# Side-chain preferences at a nanobody interface with a DUF982 protein

The target is a DUF982 domain-containing protein from Rhizobiaceae. Its site is largely helical, with both nonpolar and charged side chains.

Target sequence: MIDRRAELGLWIPRLETILISRGVLSDDGELVAQVGSRFPKDVEDALDGFIENPIELMGLLKICRDACDGRPLSPAVLMAAHLMTREVLQALEAAGAIDFKH

Starting nanobody sequence: ELQLVESGGGLVQAGGSLTVSCAASGFTFSKSMMHWSRQAPGKERELVATIFRSGDLDYADTVKGRFTISRDNAKNTLYLQMNSLKPEDTAMYYCARLDLRSILYGYWGQGTQVTVSG

Structure prediction before any mutation:
């Protein structure tokens, strides 16, 4: 049995750390103003259209943060957010030579 | 424009097998995360099988070991092979690209009905 909220609790700090290091998020976890319309090139290349723009990424992050905070989410939304976050992490960590497996 | 057309549903006896297909167009299929979901009358939508861009697979516990998702990037076609079917698998089956909009707003095709009797 997969505890998707618990896994997101482990994954979201990792994702935020990567996004801060790539210039997408500020240290407080908010979108950097200059990024509001487009991703930096390395992030754009890694995501390769899976997340179209930074606003959509922030929408995913909001759902994931709600999941980590124990807020109500439908099972389908929770499962999809979990799977999408896994995909985003795999893409960004592969570009940064970080092994996401296991 | 994004288009998804499911086909291959039908009536099958419990214990039987069926494969449903999804023809996709209007987006780069090979670079997309795709999934099958289902909805039975009176129940909430359930994601049953997902194929990642890497080729990794994920299944709902209710279908693990019985269902297999696959895709043919050359034909832009997604498949769901369903074995050992049970009456509780009766549902409308939908394919979709897994993205925030499809989760929240339901950008599904027409679906294909699978009915398991017996």
């Amino acid at each position: 049995m997969i505890d998707r909220r618990a896994e997101l609790g482990l994954w979201i700090p990792r994702l935020e750390t990567i996004l801060i290091s790539r210039g997408v998020l500020s240290d407080d976890g908010e979108l950097v103003a200059q990024v509001g319309s487009r991703f930096p090139k390395d992030v754009e290349d890694a995501l390769d259209g899976f997340i179209e723009n930074p606003i959509e990424l922030m929408g995913l992050l909001k759902i994931c943060r709600d999941a980590c905070d124990g807020r109500p989410l439908s099972p389908a939304v929770l499962m999809a957010a979990h799977l999408m976050t896994r995909e985003v992490l795999q893409a960004l960590e592969a570009a940064g030579a970080i092994d996401f497996k296991h | 424009e994004l288009q998804l057309v499911e086909s291959g549903g039908g009536l099958v006896q419990a214990g039987g097998s069926l494969t449903v297909s999804c023809a996709a167009s209007g987006f780069t299929f090979s670079k997309s995360m795709m999934h099958w979901s289902r909805q039975a009358p009176g129940k909430e939508r359930e994601l049953v099988a997902t194929i990642f861009r890497s080729g990794d697979l994920d299944y709902a516990d209710t279908v693990k070991g019985r269902f297999t998702i696959s895709r043919d990037n050359a034909k832009n076609t997604l498949y769901l092979q369903m074995n050992s079917l049970k009456p509780e698998d009766t549902a409308m089956y939908y394919c979709a690209r897994l993205d925030l909009r499809s989760i929240l707003y339901g950008y599904w095709g027409q679906g294909t009905q699978v009915t398991v009797s017996g």

Structures and binding outcomes alike are in silico predictions, not measurements. Numbering is sequential along each chain and follows no antibody scheme. Each variant is built from and compared with the reference, the best design so far.

## CDR3 and the helical surface

L98F enlarges binder Leu98, which rests against target Ala80, Leu83 and Met84. The replacement is predicted to make the binder less sticky. No reliable pose emerges, but a rigid ring may fit this surface less well than leucine.

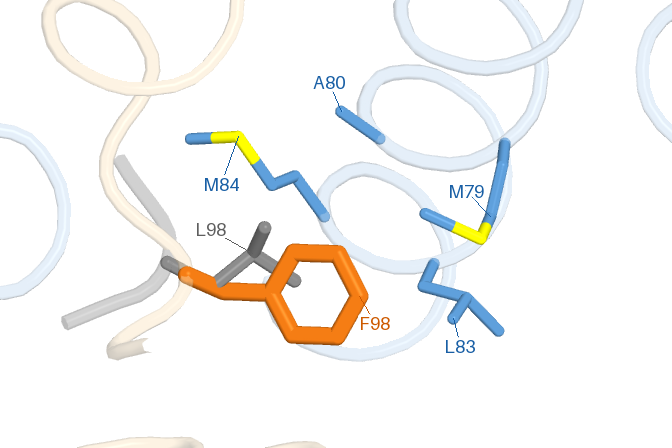
L98F is shown with the old side chain in gray, the new in orange, and target Met79, Ala80, Leu83 and Met84 in blue. Each close-up shows one of several predicted models, with close polar atoms joined by dashes; the text counts only contacts that most of the models share.

L100R puts a charge in place of binder Leu100, which contacts target Gly59 and Met84. Predicted affinity falls sharply. The binder's placement becomes uncertain, plausibly because arginine is costly to bury against nonpolar neighbors.

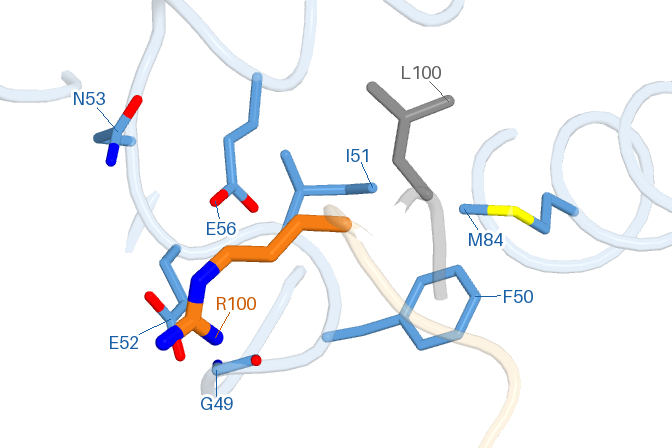
L100R is overlaid on the reference pose near target Phe50, Glu52, Glu56 and Met84.

I103R replaces the binder isoleucine lying against target Val77 and Ala80. As modeled, it greatly impairs binding. The new contacts cannot be assigned, though a long, charged side chain probably suits this hydrophobic patch poorly.

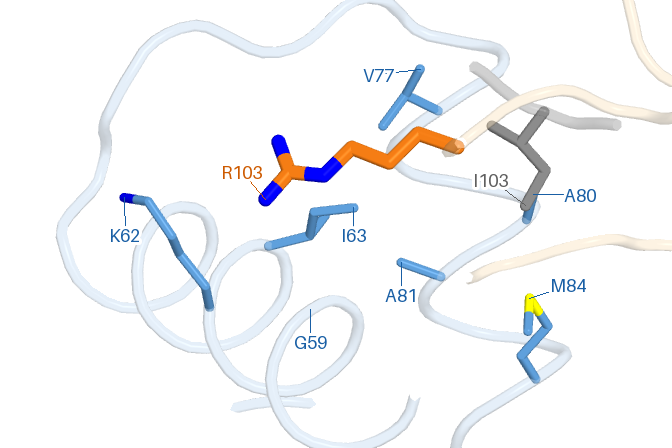
I103R is overlaid on the reference pose near target Ile63, Val77, Ala80 and Met84.

## Charged positions and their neighbors in CDR2 and CDR3

D56T neutralizes binder Asp56, the CDR2 salt-bridge partner of target Arg86. The binder is predicted to become less sticky. Its pose is unresolved, but the loss of charge pairing is a likely cause.

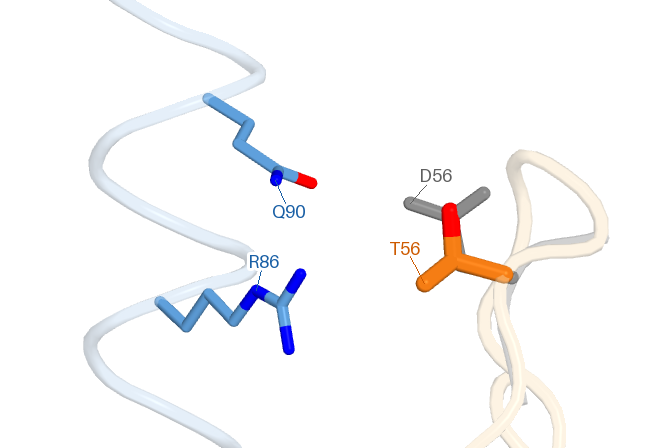
D56T is shown with target Arg86 and Gln90.

R101D reverses the charge of binder Arg101 in CDR3, which pairs with target Glu56. Predicted affinity is roughly maintained, and the reference stays. The aspartate sits near the like-charged Glu56 without evident cost, suggesting that the original bridge contributes little.

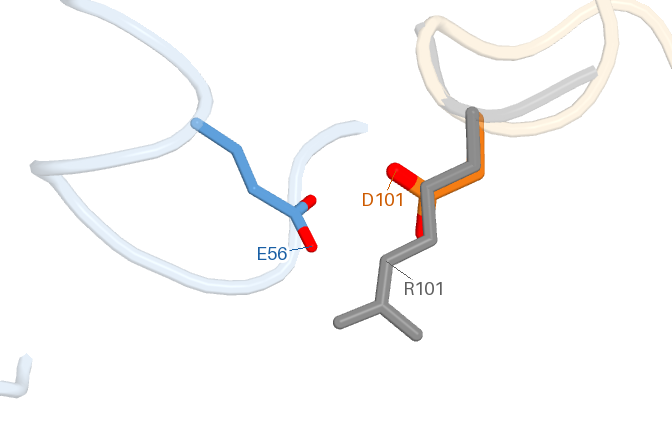
R101D is shown beside target Glu56.

T50E/L98V alters binder Thr50 in CDR2, which touches target Leu83, and binder Leu98, which meets target Ala80, Leu83 and Met84. In the model, the pair impairs binding. No dependable pose results. A buried charge, the shorter reach of valine, or both could be responsible.

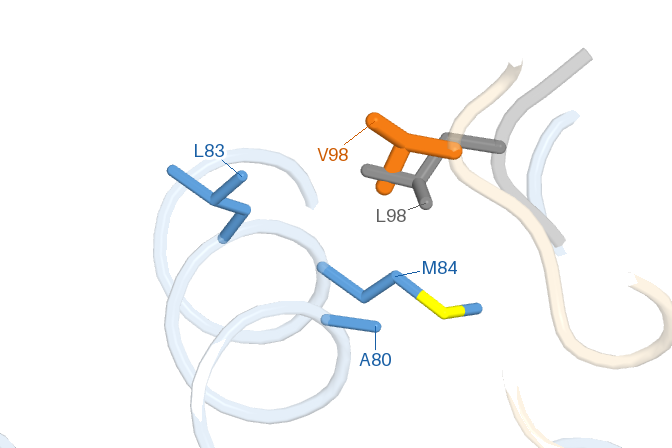
L98V is shown with target Ala80, Leu83 and Met84.

D56T/D99S removes two binder carboxylates: Asp56, paired with target Arg86, and CDR3 Asp99, which grazes target Met84. The computed result is a less sticky binder. Its geometry is uncertain, and because D56T is unfavorable alone, D99S need not be at fault.

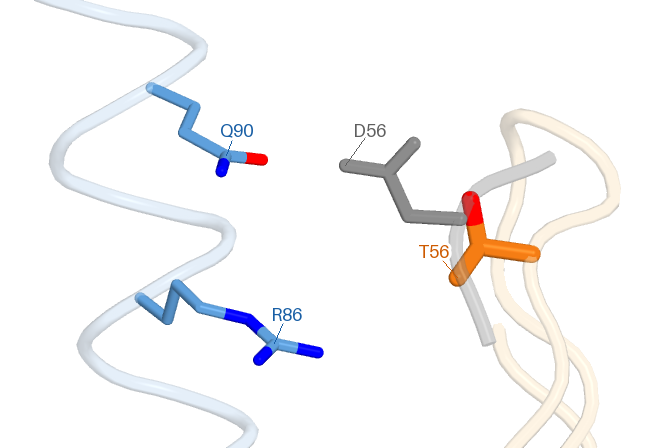
D56T is shown near target Arg86 and Gln90.

R53L/R97H replaces two binder arginines. Arg53 in CDR2 hydrogen-bonds to the target's Leu47 backbone, lies against its Phe50 and Glu87, and forms a salt bridge with the latter. Arg97 in CDR3 only brushes target Glu52. Predicted affinity decreases. With no trustworthy pose, loss of the richer Arg53 network is a likely but unisolated cause.

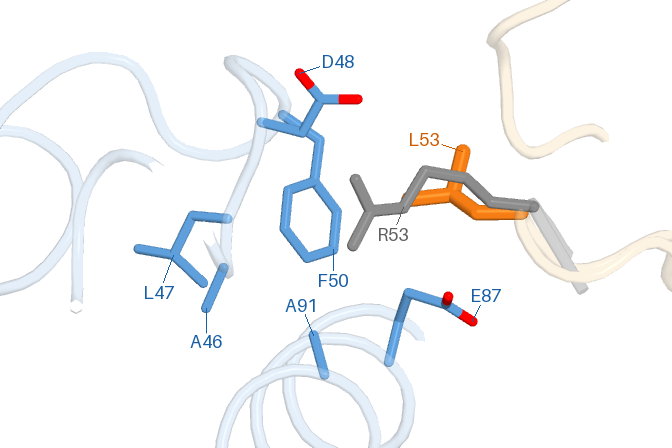
R53L is shown with target Leu47, Asp48, Phe50 and Glu87.

D99T/R101N neutralizes binder Asp99, marginally in touch with target Met84, and binder Arg101, bridged to target Glu56. The modeled pair enhances binding and becomes the reference. Thr99 skims target Glu56 and Met84, while Asn101 has no persistent partner. These contacts do not explain the gain, and neither replacement can be credited alone.

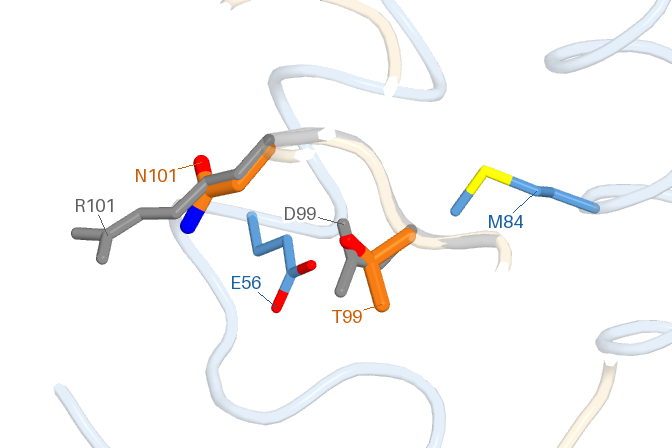
D99T/R101N is shown with target Glu56 and Met84.

## CDR1 and CDR2 around target Leu83

M33V/F52R changes binder Met33 in CDR1 and Phe52 in CDR2. Both contact target Leu83 and Glu87, with the methionine also reaching target Phe50 and the ring reaching target Arg86. The pair is predicted to render the binder less sticky. Neither new residue retains the Leu83 contact. Binder Arg52 bridges to target Glu87 and hydrogen-bonds to Gln90, but lies close to the positive Arg86, and binder Arg53 and Asp56 lose their salt bridges. Although binder Asp58 gains one to Arg86, the new arginine seems to disrupt more than it adds.

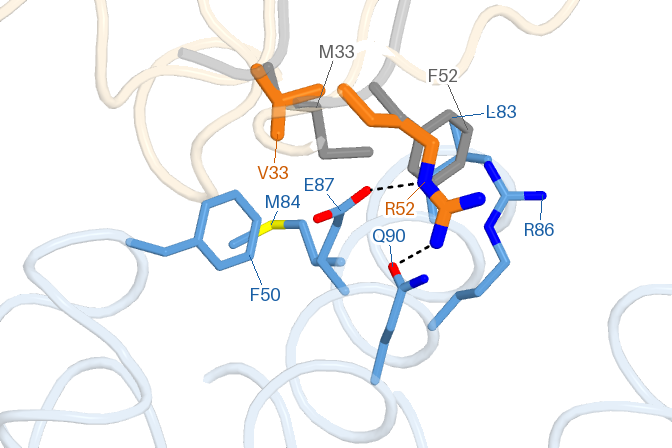
M33V/F52R is shown with target Phe50, Leu83, Arg86, Glu87 and Gln90.

D58W/Y59E replaces binder Asp58, which pairs with target Arg4 and touches Leu83, and binder Tyr59, which grazes target Arg4 and Met79. Computed affinity is about the same, and the pair is not kept. Trp58 lies on target Met79 and Leu83, Glu59 makes no stable contact, and binder Leu98 loses target Ala80. Added nonpolar packing may offset the lost bridge.

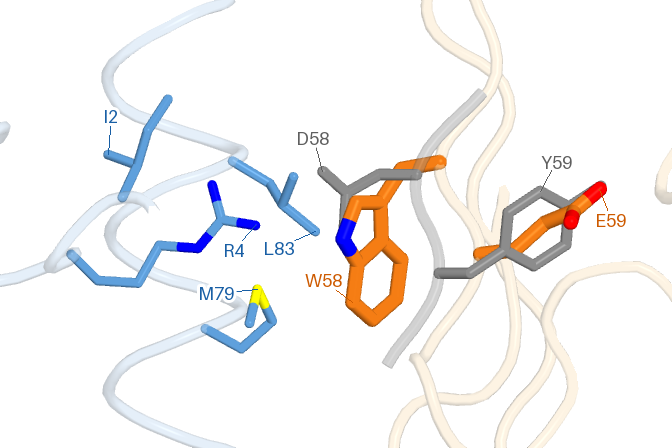
D58W/Y59E is shown with target Ile2, Arg4, Met79 and Leu83.

L57T places a smaller, polar residue at binder Leu57, a CDR2 position without lasting target contact. It appears to enhance binding in the model and is carried forward. Thr57 also lacks a steady partner, while binder Ile103 gains contact with target Met84. The effect is presumably indirect, perhaps through loop conformation.

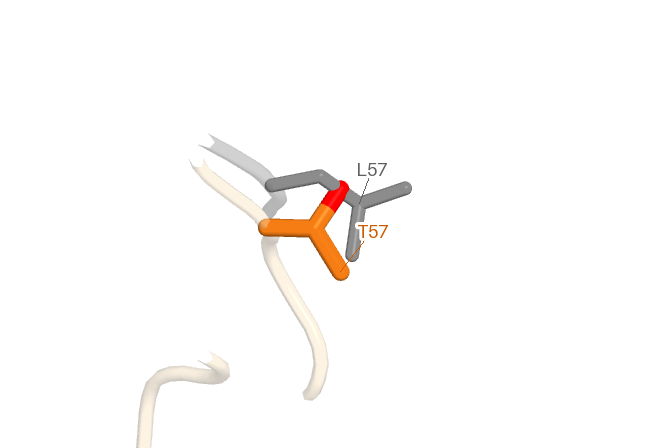
L57T is shown with no target residue close enough to be drawn.

M33V alone shortens the binder methionine that touches target Phe50, Leu83 and Glu87. The binder is predicted to be stickier, and this variant becomes the reference. Val33 keeps Phe50 and Glu87 but gives up Leu83, so the benefit may come from a compact, less flexible side chain. This points to F52R as the liability in M33V/F52R, although the backgrounds differ by L57T.

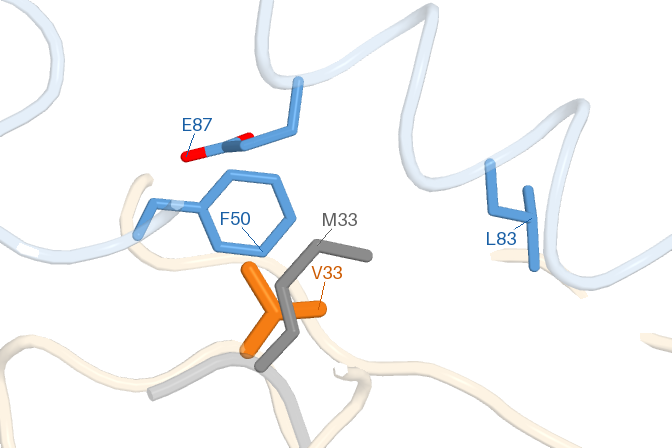
M33V is shown with target Phe50, Leu83 and Glu87.

## Polar and nonpolar contacts across the loops

T50V/R97K makes conservative changes at binder Thr50, against target Leu83, and binder Arg97, in glancing contact with target Glu52. Predicted affinity declines. Val50 still meets Leu83, but binder Leu98 no longer does, and Lys97 has no consistent partner. Looser central packing may explain the result, with either replacement a possible cause.

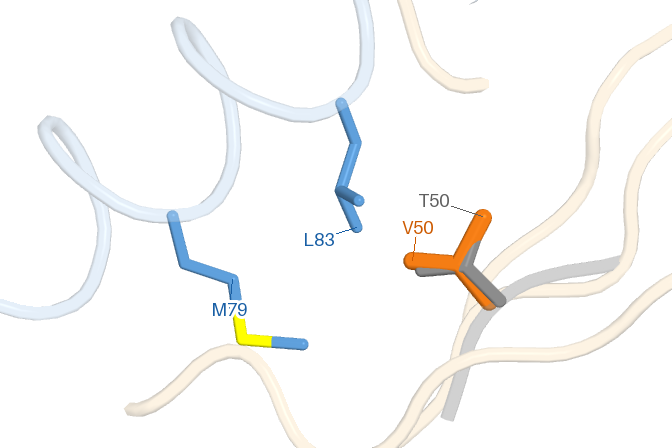
T50V is shown with target Met79 and Leu83.

R53K/T99V changes binder Arg53, which engages the target's Leu47 backbone, Phe50 and Glu87, and binder Thr99, which skims target Glu56 and Met84. The modeled combination impairs binding. Lys53 only brushes target Asp48 and Glu87, Val99 remains marginal, and binder Asp56 loses its bridge to target Arg86. Charge alone seems not to substitute for arginine's guanidinium group, though T99V may contribute.

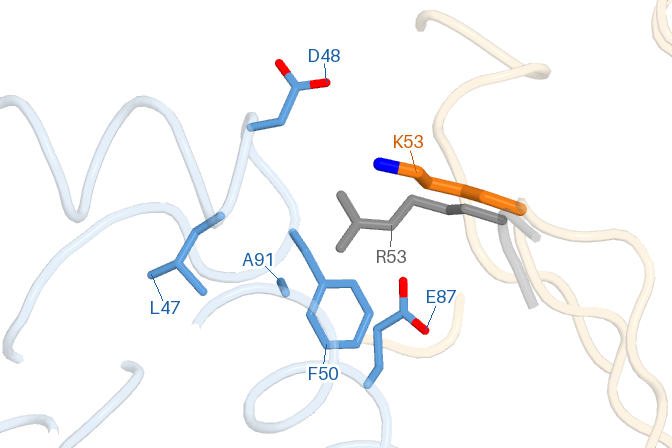
R53K is shown with target Leu47, Asp48, Phe50 and Glu87.

R53Q by itself puts a neutral amide in place of the same binder arginine, the partner of target Leu47, Phe50 and Glu87. The prediction is a less sticky binder. Gln53 holds no steady contact, binder Lys31 and Val33 lose packing against target Asp48 and Glu87, respectively, and binder Asp56 loses its bridge. New contacts from binder Leu100 to target Leu60 and Ile63, and from binder Leu104 to target Val77, do not compensate. Arg53 probably holds its side of the interface in place.

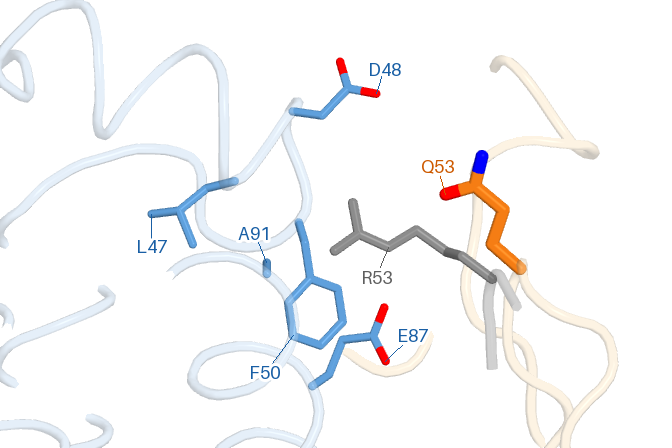
R53Q is shown with target Leu47, Asp48, Phe50 and Glu87.

V33K/L100F alters binder Val33, against target Phe50 and Glu87, and binder Leu100, which now lies on target Glu56 and Gly59 with a backbone hydrogen bond to the former. Predicted affinity drops steeply. No pose is reliable enough to show whether the lysine's charge, the ring's bulk or both are responsible.

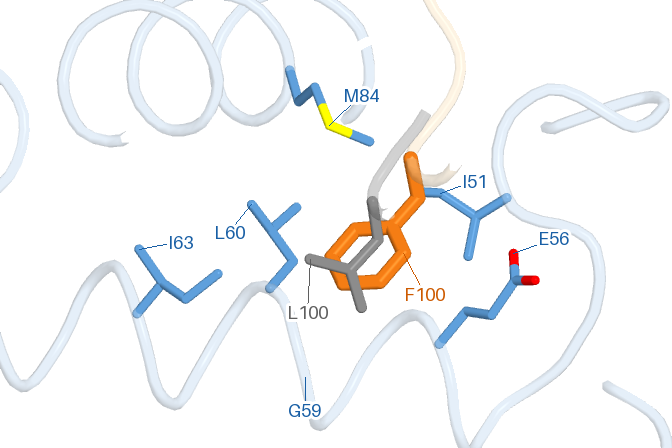
L100F is shown with target Glu56, Gly59, Leu60, Ile63 and Met84.

D58F/I103E replaces binder Asp58, now bridged to target Arg4 and Arg86 and touching Leu83, and binder Ile103, which rests on target Ala80 and Met84. As modeled, the pair severely impairs binding. The complex is poorly defined. Charge at binder position 103 is a plausible cause, as with I103R, though the lost bridges may also matter.

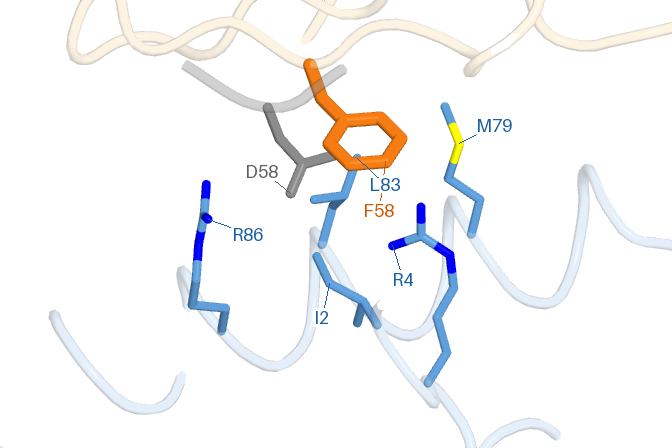
D58F is shown with target Arg4, Met79, Leu83 and Arg86.

## The interface as a whole

The best design carries M33V/L57T/D99T/R101N. Its interface is confidently modeled, and its predicted binding is far better than that of the starting nanobody.

Final sequence: ELQLVESGGGLVQAGGSLTVSCAASGFTFSKSVMHWSRQAPGKERELVATIFRSGDTDYADTVKGRFTISRDNAKNTLYLQMNSLKPEDTAMYYCARLTLNSILYGYWGQGTQVTVSG

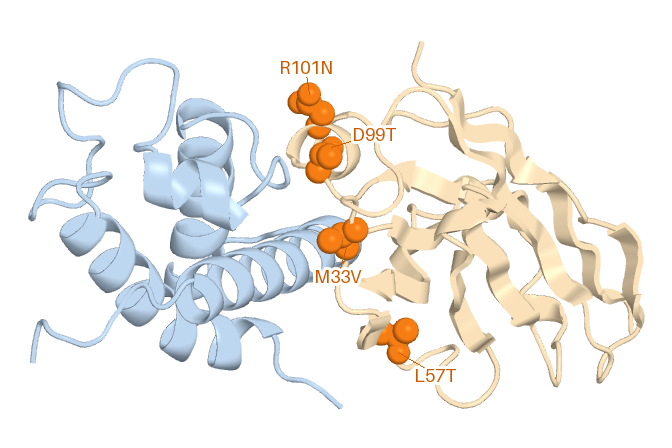
The final complex is shown with the target in pale blue, the binder in pale orange, and side chains differing from the start as orange spheres.

The predictions favor aliphatic binder residues in CDR3, namely Leu98, Leu100 and Ile103, over the helical surface around target Gly59, Ala80, Leu83 and Met84. Charge at binder positions 100 and 103 accompanies large predicted losses and is best avoided, and phenylalanine is less suitable than leucine at 98.

Beside this core, they favor binder Arg53 against target Glu87 and the Leu47 backbone, and binder Asp56 against target Arg86. A compact valine suits binder position 33. Keeping binder Phe52 and Thr50 also appears preferable, though that evidence comes only from paired replacements.

Binder position 58 may accept either a salt bridge or aromatic packing, depending on context, and position 101 needs no positive charge. Where target contact is slight or absent, the predictions favor small, neutral polar residues in the binder: Thr57, and Thr99 together with Asn101.